Interviewer: The target is a rhodanese-like domain-containing protein from the Terrabacteria group.

Target sequence: MNRLDYFKARLEANMSPMEYRKAKKEHPENYVLVDVRVGPVTVRKEVLEGATVIPLNELQDRMSELPKEKTIVLYCWDTWCTLASKAAVLLLENGFDAKELYGGLAAWKTLDFPTLGLSEEASSSNGDSGVDCEC

Starting minibinder sequence: GPWPLDDDGLEQLFMAFVDGFADKDEEGKREFRRNNREYLEEMREANEEFFEEQGWGEEFEELLN

Here is the predicted structure of the unmutated complex.
């Protein structure tokens, strides 16, 4: 693959945080945001608002939880983290539509977009994780 | 071992610790070490061969001491 092909592919395979938030607001039924980071809550700390947590090492066994008719948008810590790209490869090889959220948690926070605190007991919830007691 | 992470997962997790540590002042570094020492020691001990192959001994010592 030459550099031109790489940069074209990169534009196709990624969404910026602003692009994602606009797309999700306009068509909430089209996207699922997935956090694929691994390790303890002390290094994961917080999750992007609206994200489902499926660590990469669990993704093979849990991808049936994800919809094939939506775009799966995957993120990791930062641009140095390869886990979201590896997750995208795995999902695309299995018939899903997948993109990476460019810059991960770091870019999201730089833009001051909302996050939720992560606890080991409650990390699986969606970002709007309606409390069952929403009266 | 008892760890469900492959070599790539271990590498990225270790980088997450290094990145989180590097951004802290001296008080933050002391707190980071206190909060993460047990986990980091278990991670190194359970994956000793991997971390020896990478040559990250100095980085581990910085995180722990």
């Amino acid at each position: 693959m030459n550099r031109l092909d790489y940069f074209k592919a990169r534009l196709e395979a990624n969404m910026s945080p602003m692009e994602y938030r606009k797309a999700k607001k306009e068509h909430p039924e089209n996207y699922v945001l997935v956090d694929v980071r691994v390790g303890p809550v002390t290094v994961r700390k917080e999750v992007l608002e609206g994200a489902t947590v499926i660590p990469l090492n669990e993704l093979q066994d849990r991808m049936s939880e994800l919809p094939k008719e939506k775009t799966i948008v995957l993120y990791c810590w930062d641009t140095w983290c390869t886990l979201a790209s590896k997750a995208a490869v795995l999902l695309l090889e299995n018939g899903f539509d997948a993109k990476e959220l460019y810059g991960g948690l770091a870019a999201w926070k730089t833009l001051d977009f909302p996050t939720l605190g992560l606890s080991e007991e409650a990390s699986s919830s969606n970002g709007d994780s309606g409390v069952d007691c929403e009266c | 071992g008892p760890w469900p992470l492959d070599d790539d997962g271990l590498e990225q997790l270790f980088m997450a610790f290094v990145d989180g540590f590097a951004d802290k002042d001296e008080e933050g570094k002391r707190e980071f070490r206190r909060n993460n020492r047990e986990y980091l020691e278990e991670m190194r001990e359970a994956n000793e061969e991997f971390f020896e192959e990478q040559g990250w001994g100095e980085e581990f010592e910085e995180l722990l001491n």

All structures and outcomes here are computed predictions, not measurements.

Should the binder mutation G20Q be considered a gain in binding?

Designer: Yes, it is predicted to gain binding. Gly20, in the binder's first helix, has no lasting contact with the target. Glutamine reaches the target's Val43, rests against it and hydrogen-bonds to its backbone, which probably accounts for the gain. This variant becomes the parent sequence, the best so far and the basis for comparison.

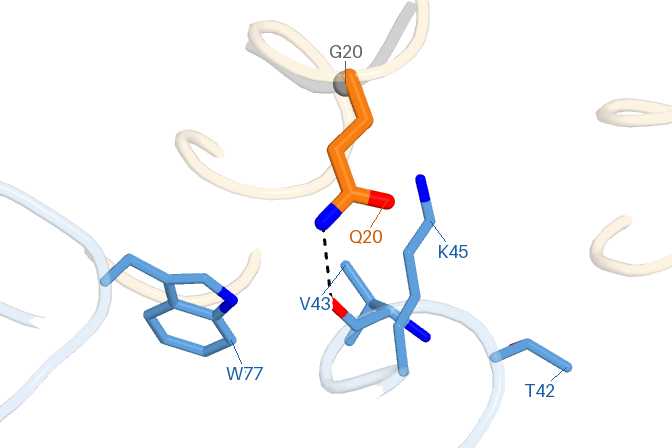
G20Q is shown with the old residue in gray, the new one in orange, and target Thr42, Val43, Lys45 and Trp77 in blue. In every panel, a dashed line is a polar contact in that particular model; a bond that most other predictions lack is treated as absent in the text.

Interviewer: Does adding G9E and N35E retain, exceed or fall short of the parent sequence's binding?

Designer: It exceeds it in the prediction, and both mutations are carried forward. In helix 1, Gly9 only grazes target Val38 and Leu83, whereas Glu9 lies against target Val38, Leu56 and Asn57 and hydrogen-bonds to the Asn57 backbone. In helix 2, Glu35 firms up a marginal contact with target Thr42. Either mutation could be responsible.

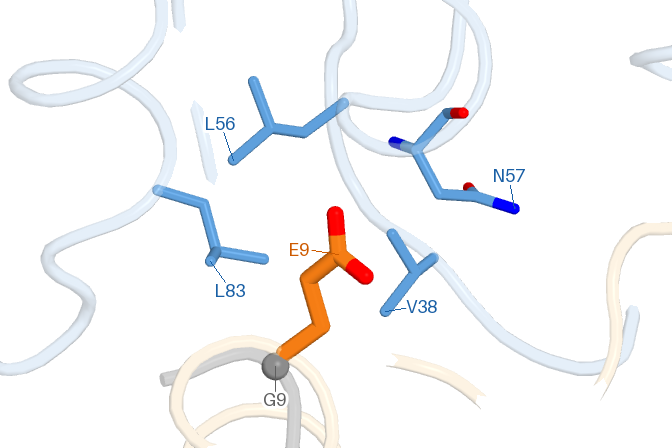
G9E is shown with target Val38, Leu56, Asn57 and Leu83.

Interviewer: Do Q12N and L13I weaken the interaction?

Designer: Yes, the modelled interaction weakens greatly, so the parent sequence stands. Both sit in helix 1. Asn12 still touches target Cys81 and Leu83 and adds Trp80, but its hydrogen bond to Thr82 is no longer to the backbone. Ile13 keeps target Val38 and Gly39 but loses Trp77, perhaps because a side chain that branches earlier cannot reach that ring.

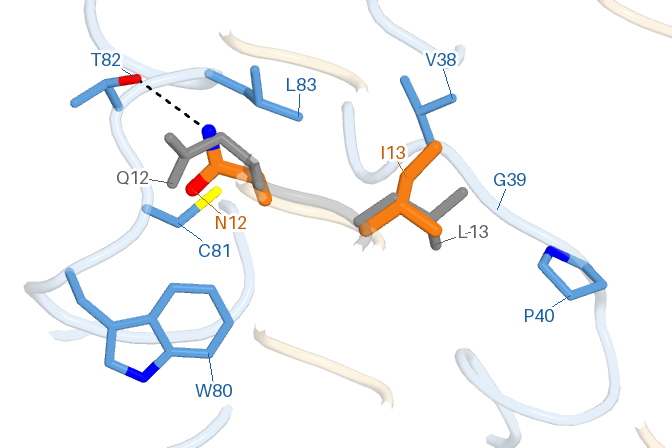
Q12N and L13I are shown with target Val38, Gly39, Trp80, Cys81, Thr82 and Leu83.

Interviewer: Is P2I with F17M and D19M affinity-enhancing, affinity-reducing or neutral?

Designer: Affinity-reducing, as computed. Binder loop position 2 stays out of steady contact. In helix 1, Met17 keeps target Val43 but gives up Pro40, while Met19 stays on target Trp80 and removes a negative charge near Asp78. That removal ought to help, so losing the binder's aromatic ring is a plausible cost, though it is not isolated.

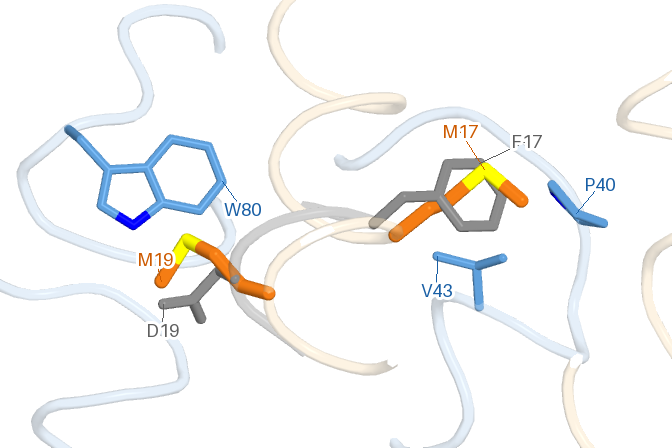
F17M and D19M are shown with target Pro40, Val43 and Trp80.

Interviewer: Do D8S and L13M make a gain-of-binding variant?

Designer: No, predicted binding drops sharply. Asp8 in helix 1 forms a salt bridge with target Lys86, and serine offers only an uncharged hydrogen bond in its place. Binder Met13, like isoleucine, misses target Trp77. Both losses may contribute, and a new contact between binder Gln20 and target Lys45 does not compensate.

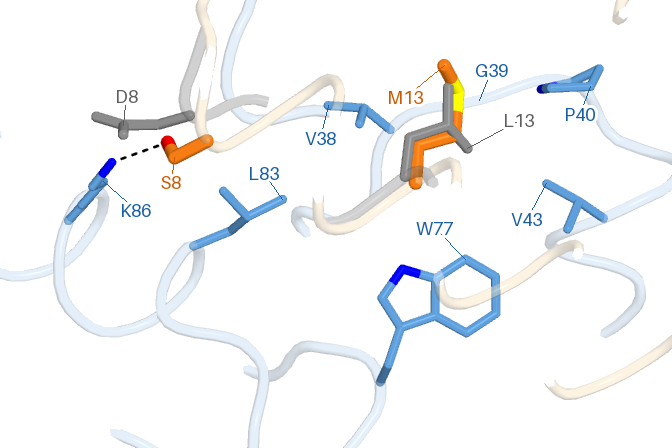
D8S and L13M are shown with target Val38, Gly39, Trp77 and Lys86.

Interviewer: How does the combination of L13M, F17L and Q20I compare with the parent sequence?

Designer: Its computed binding falls far short. Binder Met13 trades target Trp77 for Val43, and Leu17 loses target Pro40. Ile20 moves from target Val43 to Trp77, and its hydrocarbon side chain cannot make glutamine's hydrogen bond. Being hydrophobic is apparently not enough on this patch.

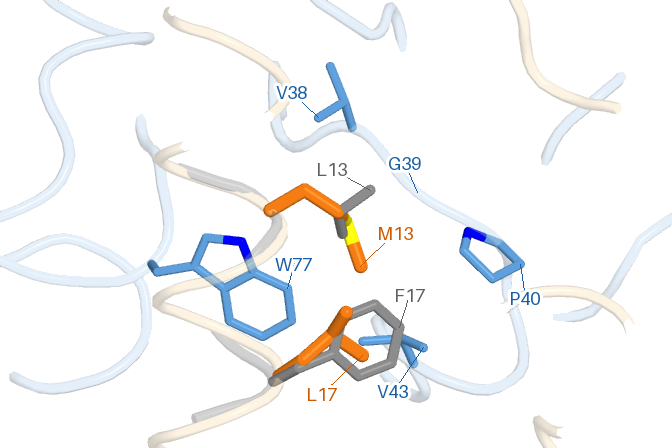
L13M and F17L are shown with target Val38, Gly39, Pro40, Val43 and Trp77.

Interviewer: Is the interaction weaker with K24D and E35Y?

Designer: Yes, it is predicted to be much weaker. In the parent sequence, loop residue Lys24 sits near the like-charged target Lys45, and Glu35 leans on target Thr42. Reversing the charge at 24 looks reasonable, but the variant cannot be placed reliably on the target, so there are no new contacts to explain the result.

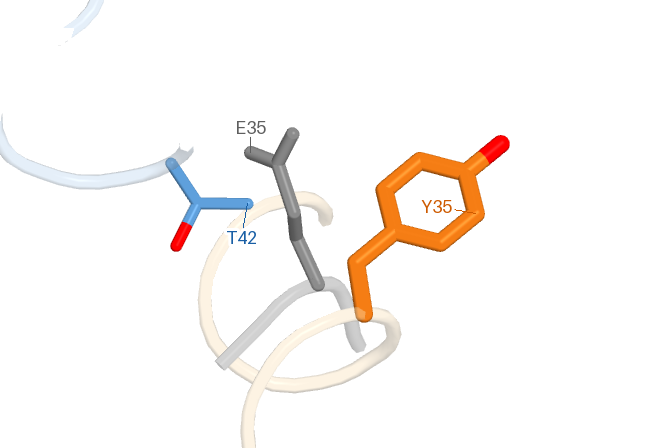
E35Y is shown near target Thr42, with the variant laid onto the parent sequence's pose.

Interviewer: How would you classify D8Q, M15F and Q20L together?

Designer: As affinity-reducing in the model. Binder Gln8 replaces the salt bridge with hydrogen bonds to target Thr82 and Lys86, while binder Asp6 takes over the pairing with that lysine. Phe15, in helix 1, rests on target Trp80 as methionine does. Leu20 touches target Val43 and Lys45 but lacks the backbone hydrogen bond, which may be part of the cost.

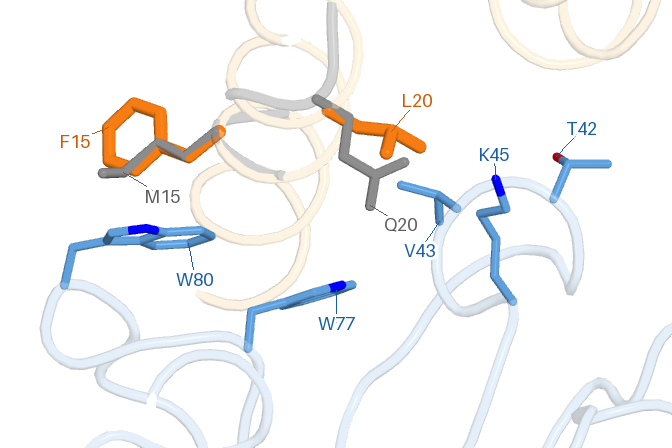
Q20L and M15F are shown with target Val43, Lys45, Trp77 and Trp80.

Interviewer: Does a variant with A16Q, F17M and F60I gain binding?

Designer: No, it is expected to lose binding. Gln16, in helix 1, keeps alanine's contact with target Trp77 and adds Trp80, but binder Leu13 and Met15 lose their hold on those rings, which suggests crowding. Met17 again keeps only target Val43. Position 60, in helix 4, has no stable target contact either way.

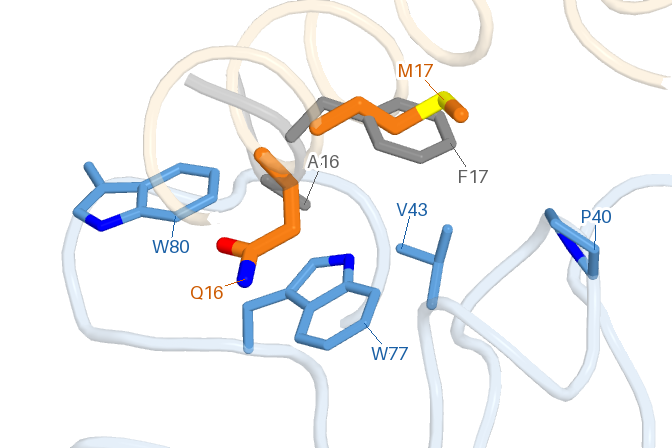
A16Q and F17M are shown with target Pro40, Val43, Trp77 and Trp80.

Interviewer: With M15E, N36W and Y39L, does binding match, exceed or trail that of the parent sequence?

Designer: It trails far behind in the prediction. The parent sequence sets Met15 against target Trp80, while in helix 2, Asn36 hydrogen-bonds to target Thr42 and Tyr39 covers target Pro40. With all three changed, no dependable bound arrangement emerges, so the loss cannot be traced to one contact.

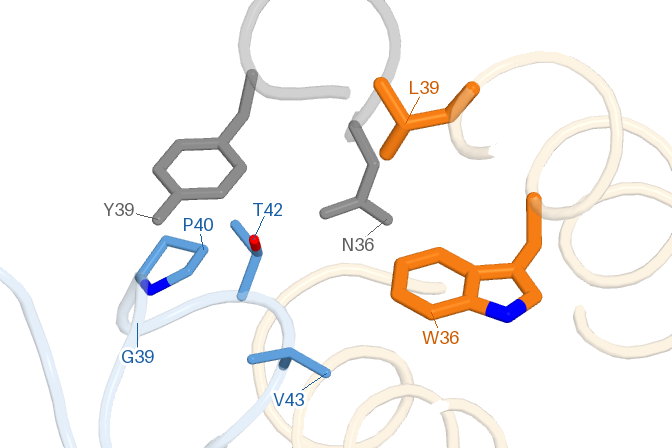
Y39L and N36W are shown near target Pro40, Thr42 and Val43, with the variant laid onto the parent sequence's pose.

Interviewer: Do L5K, Q20M and K24H loosen the interaction?

Designer: Yes, the computed interaction is far looser. Leu5, in the binder's opening loop, nestles against target Val38 and Asn57. Lysine lets go of both, and binder Glu9 also loses its hydrogen bond to Asn57. Met20 touches target Val43 and Lys45 without glutamine's hydrogen bond. His24 removes the like-charge pairing with target Lys45, but the losses seem to outweigh any relief.

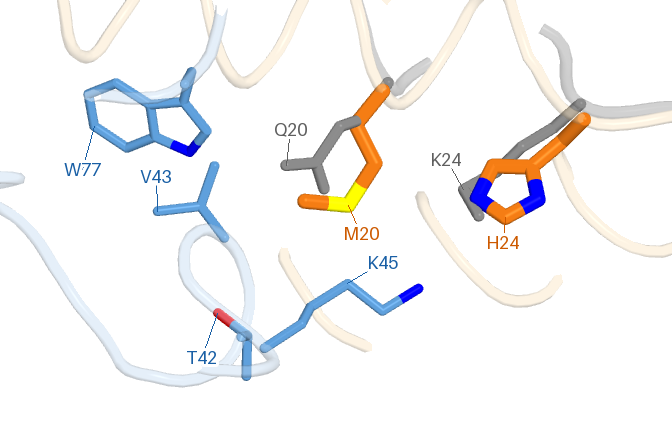
Q20M and K24H are shown with target Thr42, Val43, Lys45 and Trp77.

Interviewer: Is Q20W alone enhancing, reducing or neutral for affinity?

Designer: Strongly reducing, by prediction. Tryptophan spreads across target Thr42, Val43 and Lys45 but forfeits the hydrogen bond to the Val43 backbone. This single mutation suggests that a slim, well-placed polar side chain is worth more here than broad contact from a bulky ring.

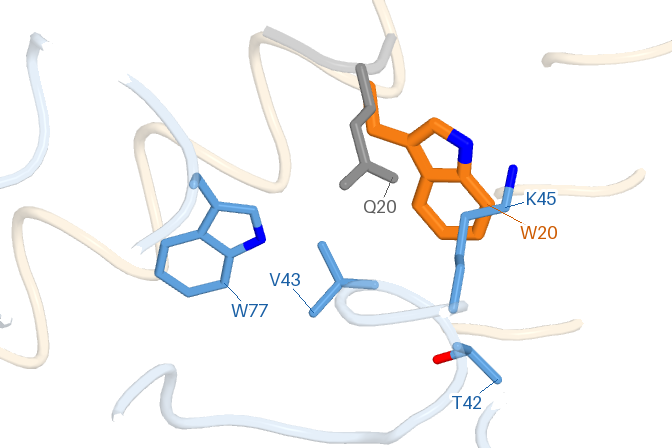
Q20W is shown with target Thr42, Val43, Lys45 and Trp77.

Interviewer: Should P2K with Q12V and N36Y count as a gain?

Designer: No, it is a large loss of modelled binding. Binder Lys2 finds no steady partner. Val12 keeps target Cys81 and Leu83 but loses the hydrogen bond to Thr82, and it touches target Trp77 while binder Leu13 loses that ring. Tyr36 adds packing and backbone hydrogen bonds at target Thr42 and Val43, and binder Asp6 pairs with target Lys86. The disturbance around binder positions 12 and 13 may outweigh these additions.

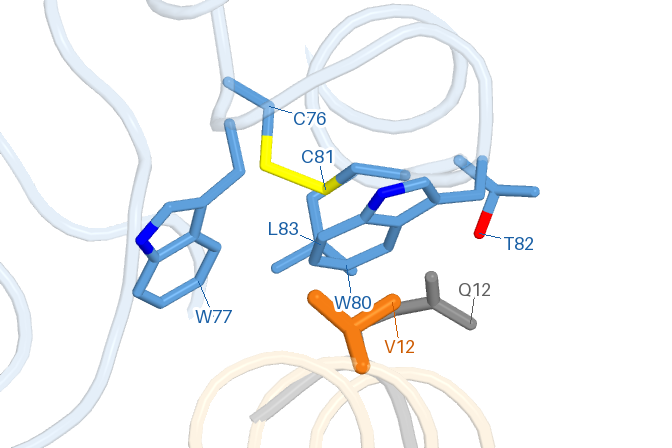
Q12V is shown with target Trp77, Cys81, Thr82 and Leu83.

Interviewer: Does Q12N with K24Q retain, exceed or fall short of the parent sequence's binding?

Designer: It roughly retains the predicted binding, and neither mutation is adopted. Here binder Asn12 keeps target Cys81 and Leu83 and hydrogen-bonds to both the backbone and side chain of Thr82. Gln24 just brushes target Lys45. Asparagine can apparently be tolerated, which points toward L13I, or the combination, in the earlier Q12N round.

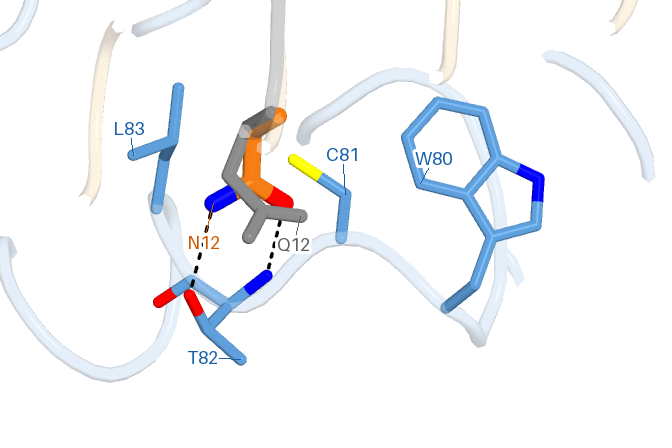
Q12N is shown with target Trp80, Cys81, Thr82 and Leu83.

Interviewer: Do L5H, E9Q and L13I weaken the interaction?

Designer: Yes, they are predicted to weaken it. Binder His5 preserves the contacts with target Val38 and Asn57. Gln9 also touches both, but loses target Leu56 and the hydrogen bond to the Asn57 backbone. Ile13 once more misses target Trp77, so binder positions 9 and 13 are the likelier causes.

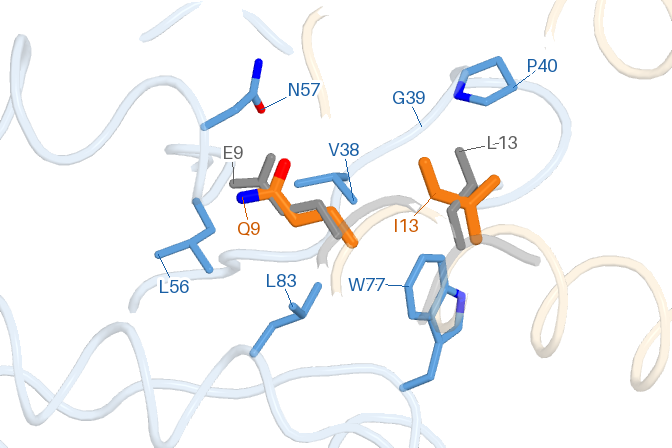
E9Q and L13I are shown with target Val38, Gly39, Leu56, Asn57 and Trp77.

Interviewer: Which affinity class does F17Y belong in?

Designer: Neutral, as computed, and the parent sequence stays. Binder Tyr17 keeps target Val43 and loses Pro40, while binder Gln20 picks up target Lys45. The Pro40 contact therefore seems dispensable for this position. If methionine and leucine carry a cost here, it may come from lacking a ring.

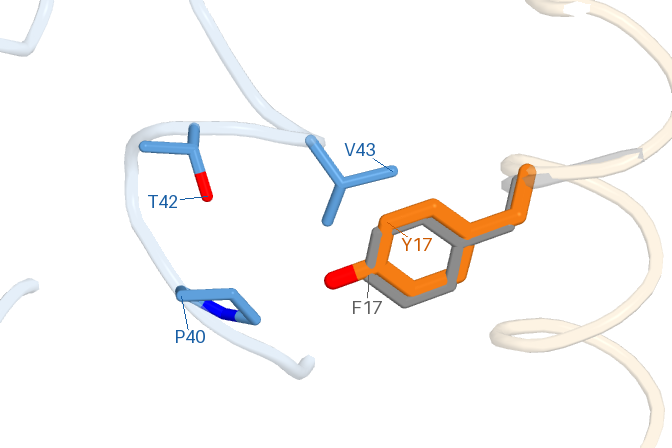
F17Y is shown with target Pro40, Thr42 and Val43.

Interviewer: Do W3P, K24L and A46Q amount to a gain in binding?

Designer: Yes, predicted binding improves, and all three join the parent sequence. In the binder's opening loop, Trp3 has no settled contact, whereas Pro3 sits against target Asn57 and hydrogen-bonds to it through its own backbone. Proline's rigidity may steady the loop. Leu24 removes the positive charge near target Lys45, although neither it nor Gln46 in helix 2 makes a lasting target contact. The credit cannot be divided among them.

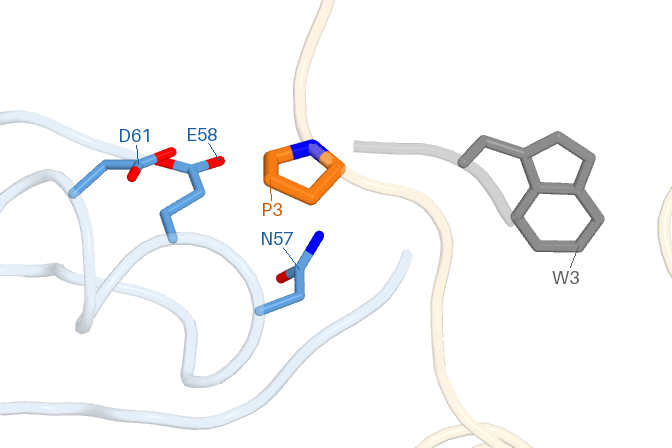
W3P is shown near target Asn57, Glu58 and Asp61, with the old binder laid onto the new pose.

Interviewer: Where do P2H, D19F and Y39L stand against this new parent sequence?

Designer: They fall far short in expected binding. Binder positions 2, 19 and 39 still touch target Glu58, Trp80 and Pro40, respectively. Phe19 even removes the like charge near target Asp78, and binder Leu13 gains target Val43. The contacts do not explain this drop.

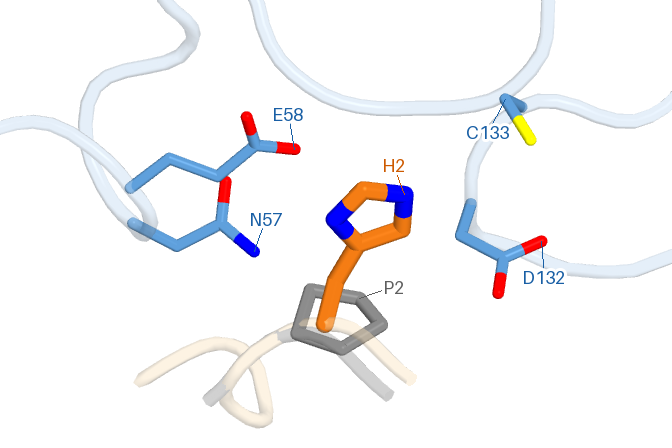
P2H is shown with target Asn57, Glu58, Asp132 and Cys133.

Interviewer: Does combining L13W, F17W and D19M weaken the interaction?

Designer: Yes, severely, according to the prediction. In the parent sequence, Leu13 fits against target Val38, Gly39 and Trp77, Phe17 against Pro40 and Val43, and Asp19 against Trp80. Two tryptophans a helical turn apart may be too bulky, but the variant has no trustworthy placement to confirm that.

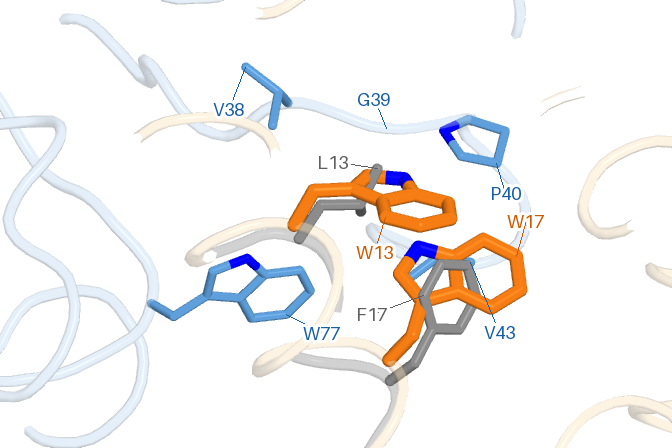
L13W and F17W are shown with target Val38, Gly39, Pro40, Val43 and Trp77.

Interviewer: Which design is best overall?

Designer: The one carrying W3P, G9E, G20Q, K24L, N35E and A46Q. Its predicted binding is far better than the starting design's, and its interface is modelled with confidence.

Final sequence: GPPPLDDDELEQLFMAFVDQFADLDEEGKREFRRENREYLEEMREQNEEFFEEQGWGEEFEELLN

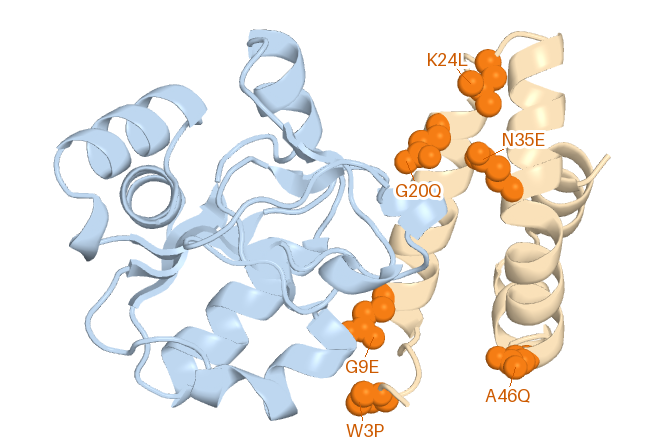
The whole final complex is shown with the target in pale blue, the binder in pale orange, and side chains that differ from the start as orange spheres.

Interviewer: What does this target want from a binder?

Designer: The predictions favor a first helix with a closely fitted hydrophobic face. That means leucine at 13 against target Val38, Gly39 and Trp77, a small alanine at 16 on Trp77, methionine at 15 on Trp80, and phenylalanine or tyrosine at 17 on Val43.

Around that face, they favor polar side chains that reach the target's backbone: glutamine at 20 for Val43, the clearest single gain, and glutamate at 9 for Asn57. Aspartate at 8 pairs with target Lys86, and an amide at 12 suits target Cys81 to Leu83. At the edges, the best design sets Pro3 and Leu5 against target Asn57, Asn36 against target Thr42 and Tyr39 against target Pro40, with no charge at binder position 24.

They disfavor tryptophan at 20 and, on the less certain evidence of combined mutations, other hydrophobic residues there, replacements for binder Leu13, Asp8 or Tyr39, and a larger residue at 16. Extra contact at the expense of a backbone hydrogen bond or an existing close fit tends to lower predicted binding.